A binder for this site had to cover exposed leucine, isoleucine, methionine and aromatic side chains while also accommodating the acidic residues and loop backbone around them. The chemical problem was to bury the greasy surface without stranding polar groups. The target was an XRE-family helix-turn-helix transcriptional regulator from Eubacteriales, possibly a single domain of it, and the binder was a 76-residue miniprotein.

Target sequence: MKLGEKIKLVRKHRGLTQRELGERLHLDGNAANRIAQYESGFRTPKESRTKDIAKALNVREENFFTRAETPEDIIRLMIWYDWEHGCGGSVPIDTILLFDNFEEVEKLLKEWYSQKEKLRTRKITGAEYLEWMLQ

Starting binder: MTVEEYIESLDDEKVEEIIKSVPKEKLEEVDEETLRTAAAILIFHEKYKGIKEVPEEDEEDFLPYIFKLLDEIKKR

Computed backbone of the complex, before any changes:
Amino acid sequence: MKLGEKIKLVRKHRGLTQRELGERLHLDGNAANRIAQYESGFRTPKESRTKDIAKALNVREENFFTRAETPEDIIRLMIWYDWEHGCGGSVPIDTILLFDNFEEVEKLLKEWYSQKEKLRTRKITGAEYLEWMLQ
Amino acid sequence: MTVEEYIESLDDEKVEEIIKSVPKEKLEEVDEETLRTAAAILIFHEKYKGIKEVPEEDEEDFLPYIFKLLDEIKKR
Repeated sequence: MKLGEKIKLVRKHRGLTQRELGERLHLDGNAANRIAQYESGFRTPKESRTKDIAKALNVREENFFTRAETPEDIIRLMIWYDWEHGCGGSVPIDTILLFDNFEEVEKLLKEWYSQKEKLRTRKITGAEYLEWMLQ
Repeated sequence: MTVEEYIESLDDEKVEEIIKSVPKEKLEEVDEETLRTAAAILIFHEKYKGIKEVPEEDEEDFLPYIFKLLDEIKKR
């Protein structure tokens, strides 16, 4: 998912208009248009602005960057890919046996498996699943 | 990098090195596709750790490949 599409998704999830998000960022005069430009990809926010956007949306900034510093970062890329493709993918839960030195990978994979099962059985909504992804 | 080029970078030598680092009793509990999935994640992480941001084209090659492997596991 491109950065602008992800900003739009999270903004709508927070129930904010483009103007309201722009106001949180202290954008001058044409705040709504500036947010619309970010969301369409016509304008790409710099790293510092992207962090400010994450803060204004009250989500972890890692959601707006493609990082690979840890194996957990890779799992989070997979989580987003699965989301954008309809949540039909399998969770690689059995790989836990191969990630002993990465306790956070094991925790994340177990959480992801549980959240996918709750979503499948309608114990949580798509909005609740998205909120879990954003933490 | 193309999907085919990325798959070739997961050659048997790199996968075998990762497998040798795993305790034998754990290897007996998982199938080959699971091993390949874990290896792909670790190789991708190793390739891009320390890089500020993963190039979009490399992400677009990796993610479809990994979910293709997971689909093959699901069919069993």

All structures and binding effects here came from computation, not experiment. A script chose the replacements, applying each set to the best binder so far, called the parent. Residues belong to the binder unless assigned to the target.

## Trial 1

H45M/L63S/P64S was predicted to be very harmful and was discarded. In the parent, H45 on helix 2 hydrogen-bonded to the backbone of target A68, while L63 and P64 on helix 3 lay against target Y81, with L63 also reaching L77 and M78. The variant had no reliable bound model. Methionine cannot make the histidine's bond, and serines cover little hydrophobic surface, so both helices may have lost their hold.

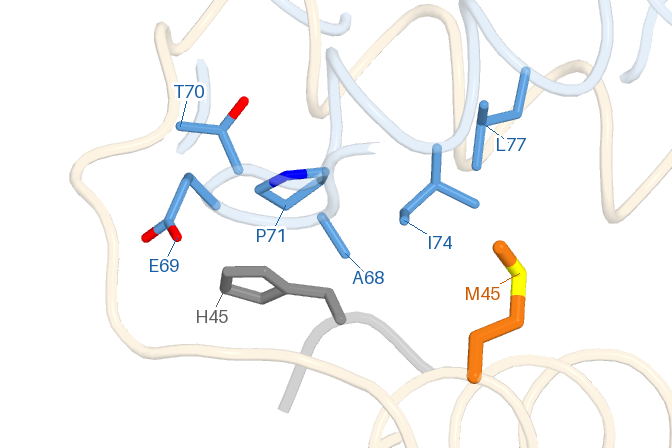
H45M overlaid on the parent's pose near target A68, T70 and P71, with the old side chain gray, the new one orange and the target blue. Each close-up shows one of several predicted models, with close polar atoms joined by dashes; the text counts only contacts that most of the models share.

## Trial 2

A38E/L42M/Y48R/L63M was also predicted to do great harm, leaving the parent unchanged. A38 had nestled against target T95, L98 and F99, with L42 also on F99, whereas Y48 only grazed the target. No dependable complex emerged. A carboxylate in the greasy surroundings of position 38 was a plausible cause, although exchanging leucines for more flexible methionines could have contributed.

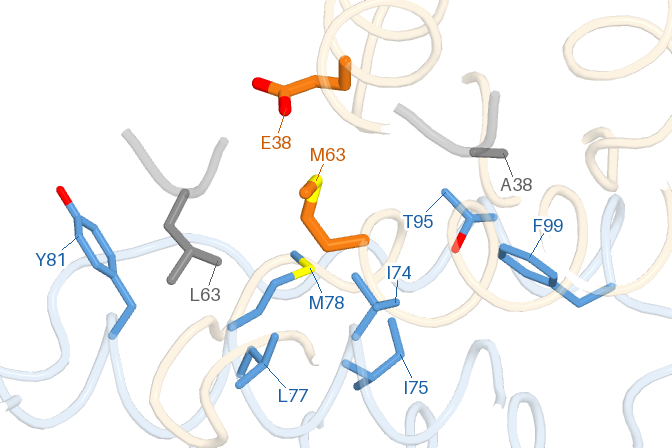
A38E and L63M overlaid on the parent's pose, with target L77, M78, Y81, T95 and F99.

## Trial 3

The prediction for E29Q/I41Y/K49E was strongly harmful, and the set was dropped. E29 and K49 had been peripheral, but I41 on helix 2 sat among target I74, M78 and F99. The variant could not be placed with confidence. Tyrosine may have been too long, and its hydroxyl too polar, for that space.

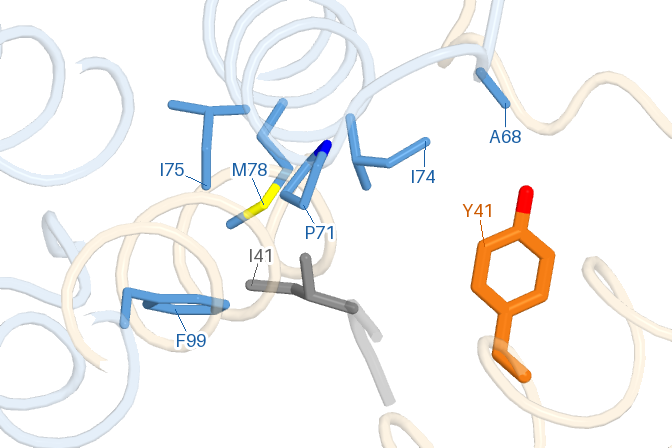
I41Y overlaid on the parent's pose among target I74, M78 and F99.

## Trial 4

K52S/F62M/L70F was rejected as very harmful in the prediction. Loop residue K52 had formed a salt bridge with target E47, L70 had rested on target S90 and P92, and F62 had no lasting contact. Serine could not preserve the charge pair, and phenylalanine may have fitted poorly against the target's loop, but no trustworthy pose was available to distinguish these explanations.

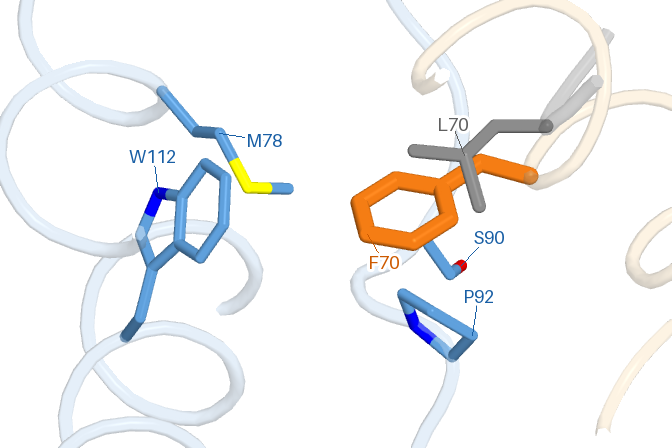
L70F near target M78, S90, P92 and W112.

## Trial 5

K26Q/E59K/F67H carried a large predicted penalty and was not kept. K26 had paired with target D100, E59 had touched target T66, and F67 had spanned target M78, Y81, D82 and G89. The variant's placement was uncertain. Glutamine removed the charge needed for the salt bridge, and histidine's smaller, polar ring was probably a poor substitute for phenylalanine.

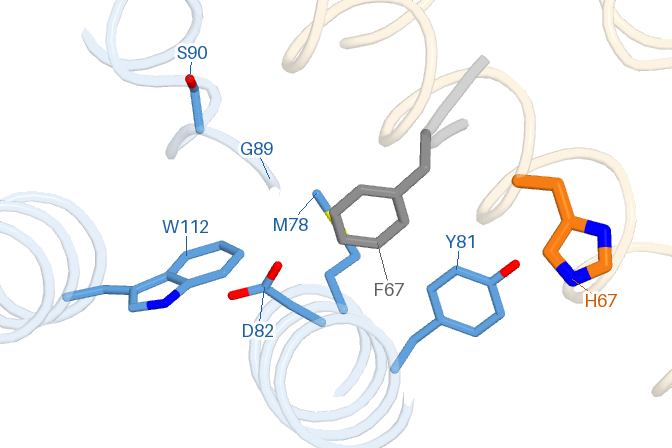
F67H near target M78, Y81, D82 and G89.

## Trial 6

E29K/E59Q was predicted to be helpful and became the parent. Position 29, in a loop, gave up its faint contact with target L97, while Q59 on helix 3 stayed against target T66. Nearby, E53 gained a hydrogen bond to target T66 and a contact with F65. Removing negative charge may have eased the approach to an acidic site, though neither replacement was tested alone.

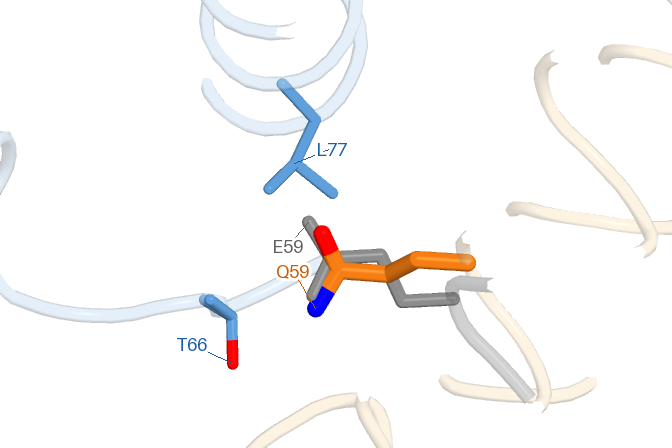
E59Q beside target T66 and L77.

## Trial 7

K26R/T37F was predicted to be severely harmful and was set aside. K26 had bridged to target D100, hydrogen-bonded to the backbone of L97 and touched L98. T37 on helix 2 had lain against target T95. No credible pose was found. Arginine kept the charge and phenylalanine added bulk, but the parent's contacts did not explain so large a loss.

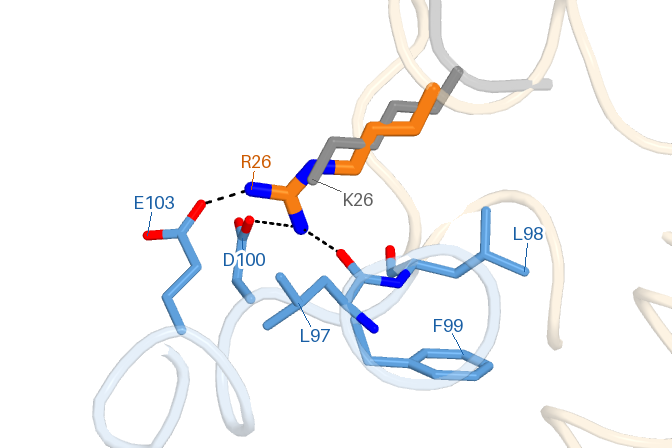
K26R near target L97, L98 and D100.

## Trial 8

K26R/A38V/V54I likewise proved very harmful in the prediction, so the parent stood. Besides K26, it altered A38, which faced target T95 and F99, and loop residue V54, which bonded through its backbone to target T66. The complex could not be modelled reliably. These changes were chemically mild, and sharing K26R with trial 7 did not prove arginine responsible.

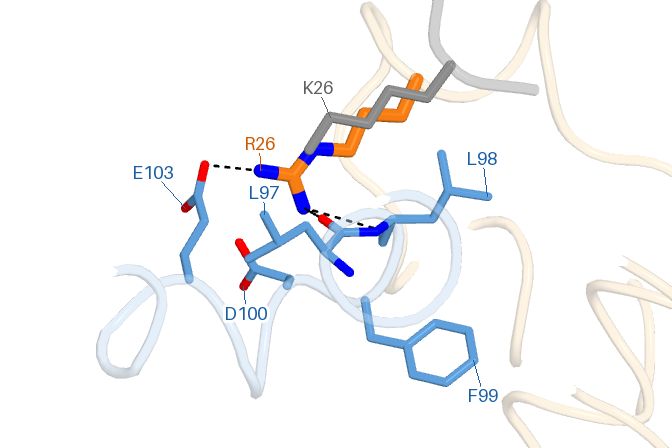
K26R with target L97, L98, F99 and D100.

## Trial 9

A strongly harmful prediction ruled out S21I/K52R/P64Q. Position 21 on helix 1 lost its glancing contacts with target L98, F99 and D100, while Q64 still touched target Y81. R52 kept the salt bridge to target E47 but came close to the target's positive K51 and R67. Repulsion from those neighbors may have offset the charge pair.

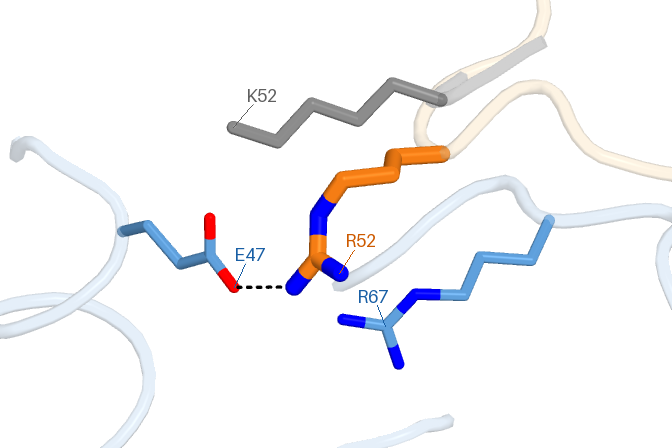
K52R near target E47 and R67.

## Trial 10

F44A/F67M/L70D/I73M was predicted to be highly harmful and went no further. F44 had covered target I74 and L77, F67 had lain across the target's M78 and Y81 patch, L70 had touched target P92, and I73 had been marginal. No convincing complex formed. Removing two aromatic rings and putting a charge at a hydrophobic contact probably undermined the packing of helices 2 and 3.

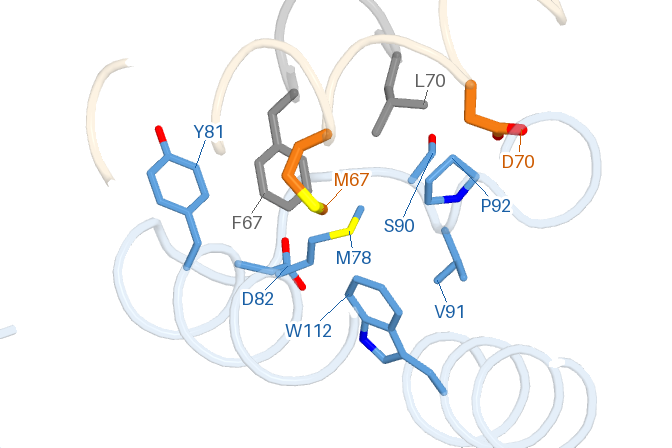
F67M and L70D near target M78, Y81, D82 and P92.

## Trial 11

S21K/K26R/T37F/V54I was predicted to be helpful, and all four replacements were carried forward. F37 reached target M78 and L109 in place of threonine's contact with T95, and A38 and I41 gained contact with target F102. R26 kept the bridge to target D100, I54 preserved the backbone bonding to target T66, and K21 had no persistent partner.

The larger ring plausibly buried more hydrophobic surface. Yet K26R/T37F had been predicted harmful on this same parent, so the reversal depended on adding S21K, V54I or both, for reasons the contacts left unclear.

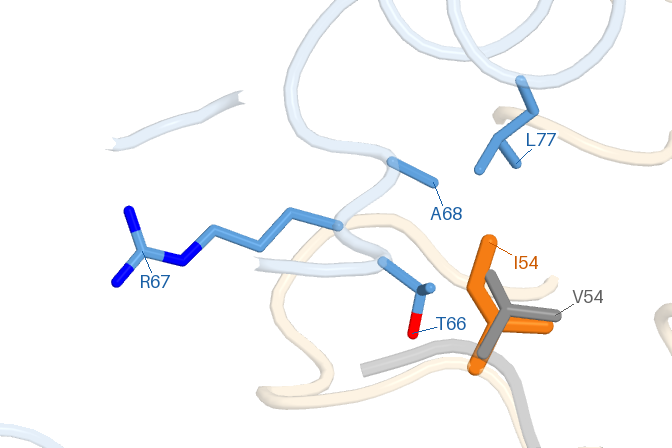
V54I beside target T66, R67 and A68.

## Trial 12

The prediction for E4K/L10R/D31S/G50H was helpful, making it the next parent. None of these positions, in helix 1 and the loops, held a stable target contact before or after. Elsewhere, F37 gained target P92 and T95, V30 moved from target L98 to L97, and I18 and V22 left target F99. The effect seemed indirect, perhaps arising from a more positive overall charge or altered loop geometry.

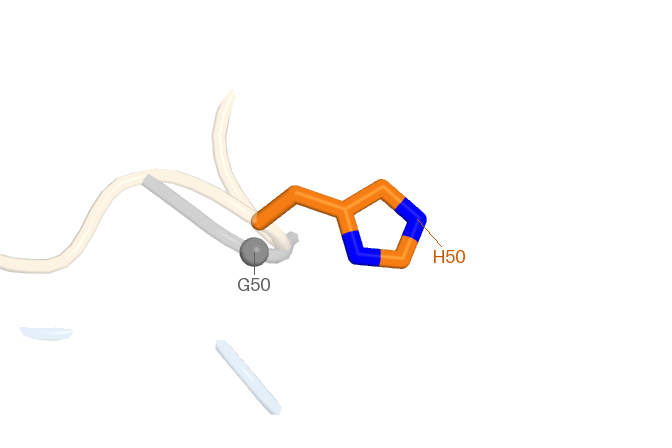
G50H, with no target residue near enough to be drawn.

## Trial 13

L27M/F44Q/K52E/E53A was predicted to be very harmful and was abandoned. L27 and E53 had only brushed the target, but F44 had covered target A68 and I74, and K52 had paired with target E47. The variant lacked a dependable pose. Glutamine put a polar group on a nonpolar contact, and glutamate at 52 would be expected to repel the lysine's former partner.

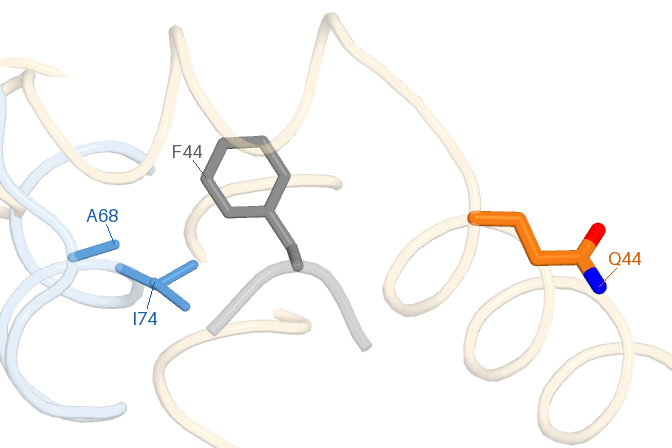
F44Q overlaid on the parent's pose beside target A68 and I74.

## Trial 14

L63A/I66T/F67A/L70Y, all on helix 3, was predicted to cause major harm and was discarded. A63 retained target Y81 but lost L77 and M78, T66 shifted from target M78 to Y81 and D82, and A67 merely skimmed target G88 and G89. Y70 hardly reached target P92. Positions 63, 66 and 67 thus all lost target M78, suggesting that this methionine needed substantial nonpolar side chains around it.

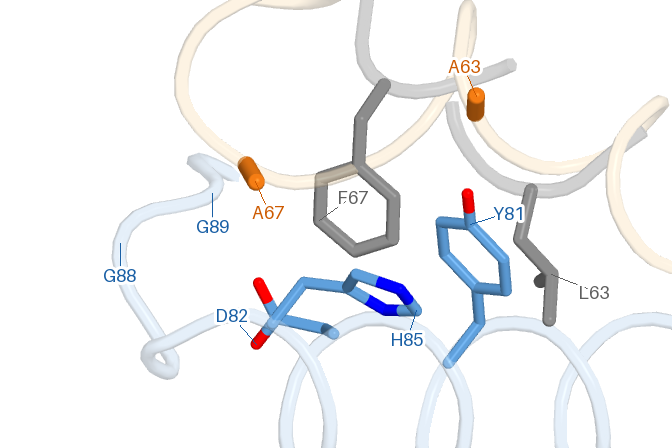
F67A and L63A near target Y81, D82 and G89, with the old binder overlaid on the new pose.

## Trial 15

R26V/I41N/E53Q/L70I came out as strongly harmful in the prediction and was not retained. R26 had bridged to target D100, I41 had contacted target I74 and F99, L70 had met target S90 and P92, and E53 had been peripheral. No reliable placement resulted. Likely costs included the lost charge pair and an asparagine amide facing hydrophobic neighbors.

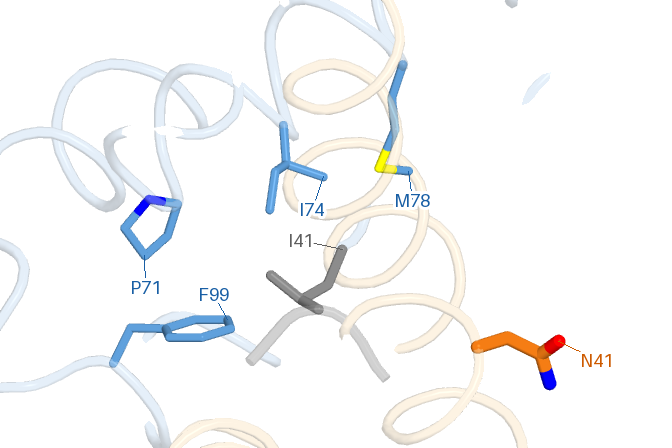
I41N overlaid on the parent's pose among target P71, I74, M78 and F99.

## Trial 16

E32R/A38V/I73R was predicted to be helpful and replaced the parent. V38 added target T95 to alanine's contacts with L98 and F99. Position 73 on helix 3, previously uninvolved, now touched target P92 and formed a salt bridge with D94, while R32 stayed clear of the target. K21 took over the bridge to target D100 from R26, which gained target F102.

Fuller packing and the new charge pair could both have contributed. A38V had also been part of the unfavorable trial 8, so it was no guarantee of improvement.

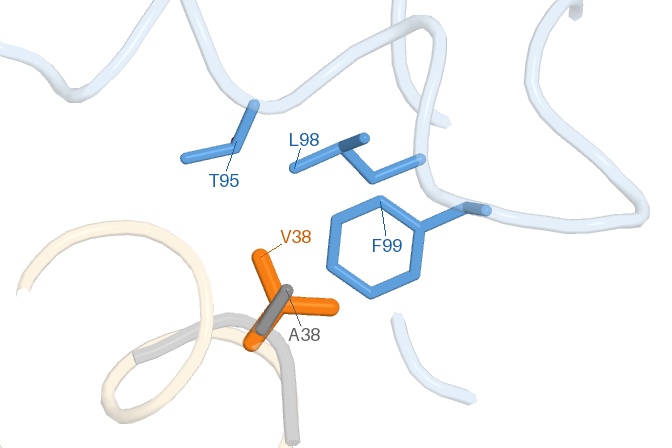
A38V against target T95, L98 and F99.

## Trial 17

For K21F/I41A/H45F/K52N the predicted harm was large, and the parent was retained. K21 and K52 had paired with target D100 and E47, H45 had bonded to the backbone of target A68, and I41 had touched target P71, I74 and F99. No secure pose remained. The new side chains could make neither the salt bridges nor the histidine's bond, and alanine probably left a cavity.

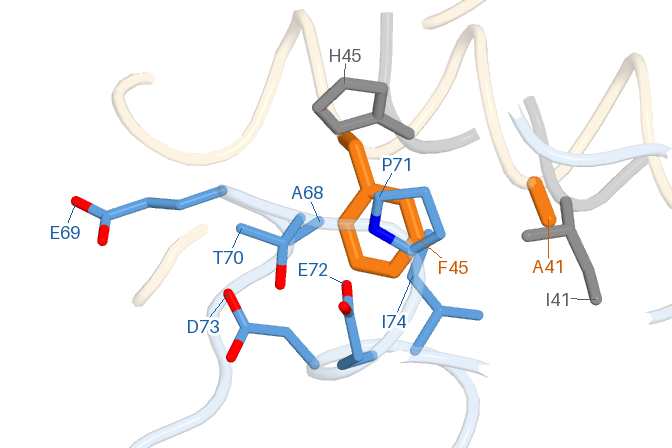
H45F and I41A overlaid on the parent's pose near target A68, P71 and I74.

## Trial 18

L42V/E53Q, despite its conservative chemistry, was predicted to be very harmful and was dropped. The shorter V42 no longer reached target F99. Q53 still hydrogen-bonded to target T66, but its bond to the target backbone moved from T66 to F64. The K21 bridge to target D100 also disappeared. Poorer coverage of F99 was a plausible cause, though the loop change could not be excluded.

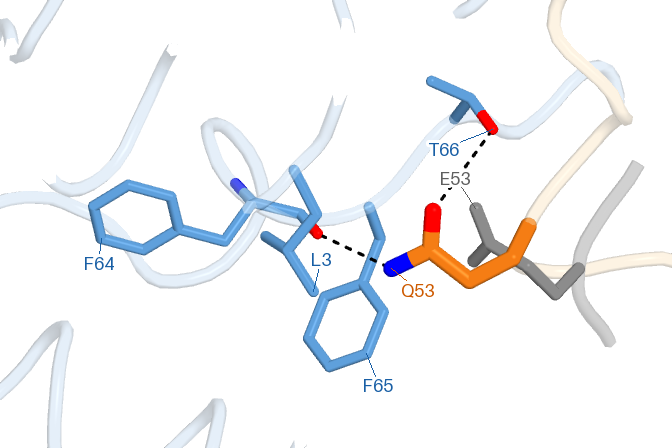
E53Q beside target F64, F65 and T66.

## Trial 19

R26Q/E56Q/I66L/L70P was predicted to be severely harmful and was rejected. The binder shifted on the target. Q26 only grazed target L97 and L98, where arginine had lain against L97 and F102. Q56 lost target K2 and P70 lost target P92, although L66 kept target M78. Proline may have distorted helix 3, since it cannot donate a backbone hydrogen bond.

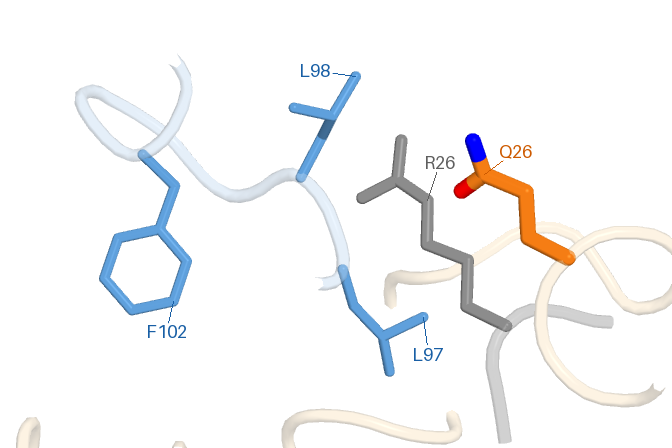
R26Q near target L97, L98 and F102.

## What the target favored

The best design was the product of trial 16, combining the replacements from trials 6, 11, 12 and 16. It was predicted to be far better than the start, with a confidently modelled interface.

Final binder: MTVKEYIESRDDEKVEEIIKKVPKERLEKVSRETLRFVAAILIFHEKYKHIKEIPEEDQEDFLPYIFKLLDERKKR

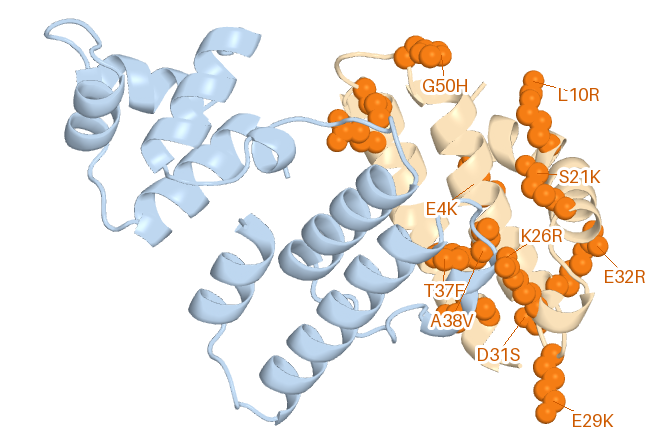
The final complex, with the target pale blue, the binder pale orange and side chains differing from the start as orange spheres.

Because replacements always came in groups, preferences at individual positions remained inferences. The predictions favored a hydrophobic center built from two helices. On helix 2, aromatic F37 and F44 flanked aliphatic V38, I41 and L42, together covering target I74, M78, T95, L98 and F99. On helix 3, aliphatic L63 and I66 and aromatic F67 covered the target's L77, M78 and Y81 patch, with L70 on target P92.

Around that center, the predictions favored histidine at 45 bonding to the backbone of target A68, and E53, Q59 and the backbone of I54 bonding to target T66. They also favored positive side chains facing the target's acids: K21 at D100, K52 at E47 and R73 at D94.

The predictions argued against shrinking the central side chains or making them polar, placing acids at 38, 52 or 70, and putting proline at 70. Even similar side chains at 42, 52, 63 and 70 appeared only in unfavorable sets. Replacements at 26, 37, 38 and 54 appeared in both helpful and harmful sets, so the predictions favored judging them in combination.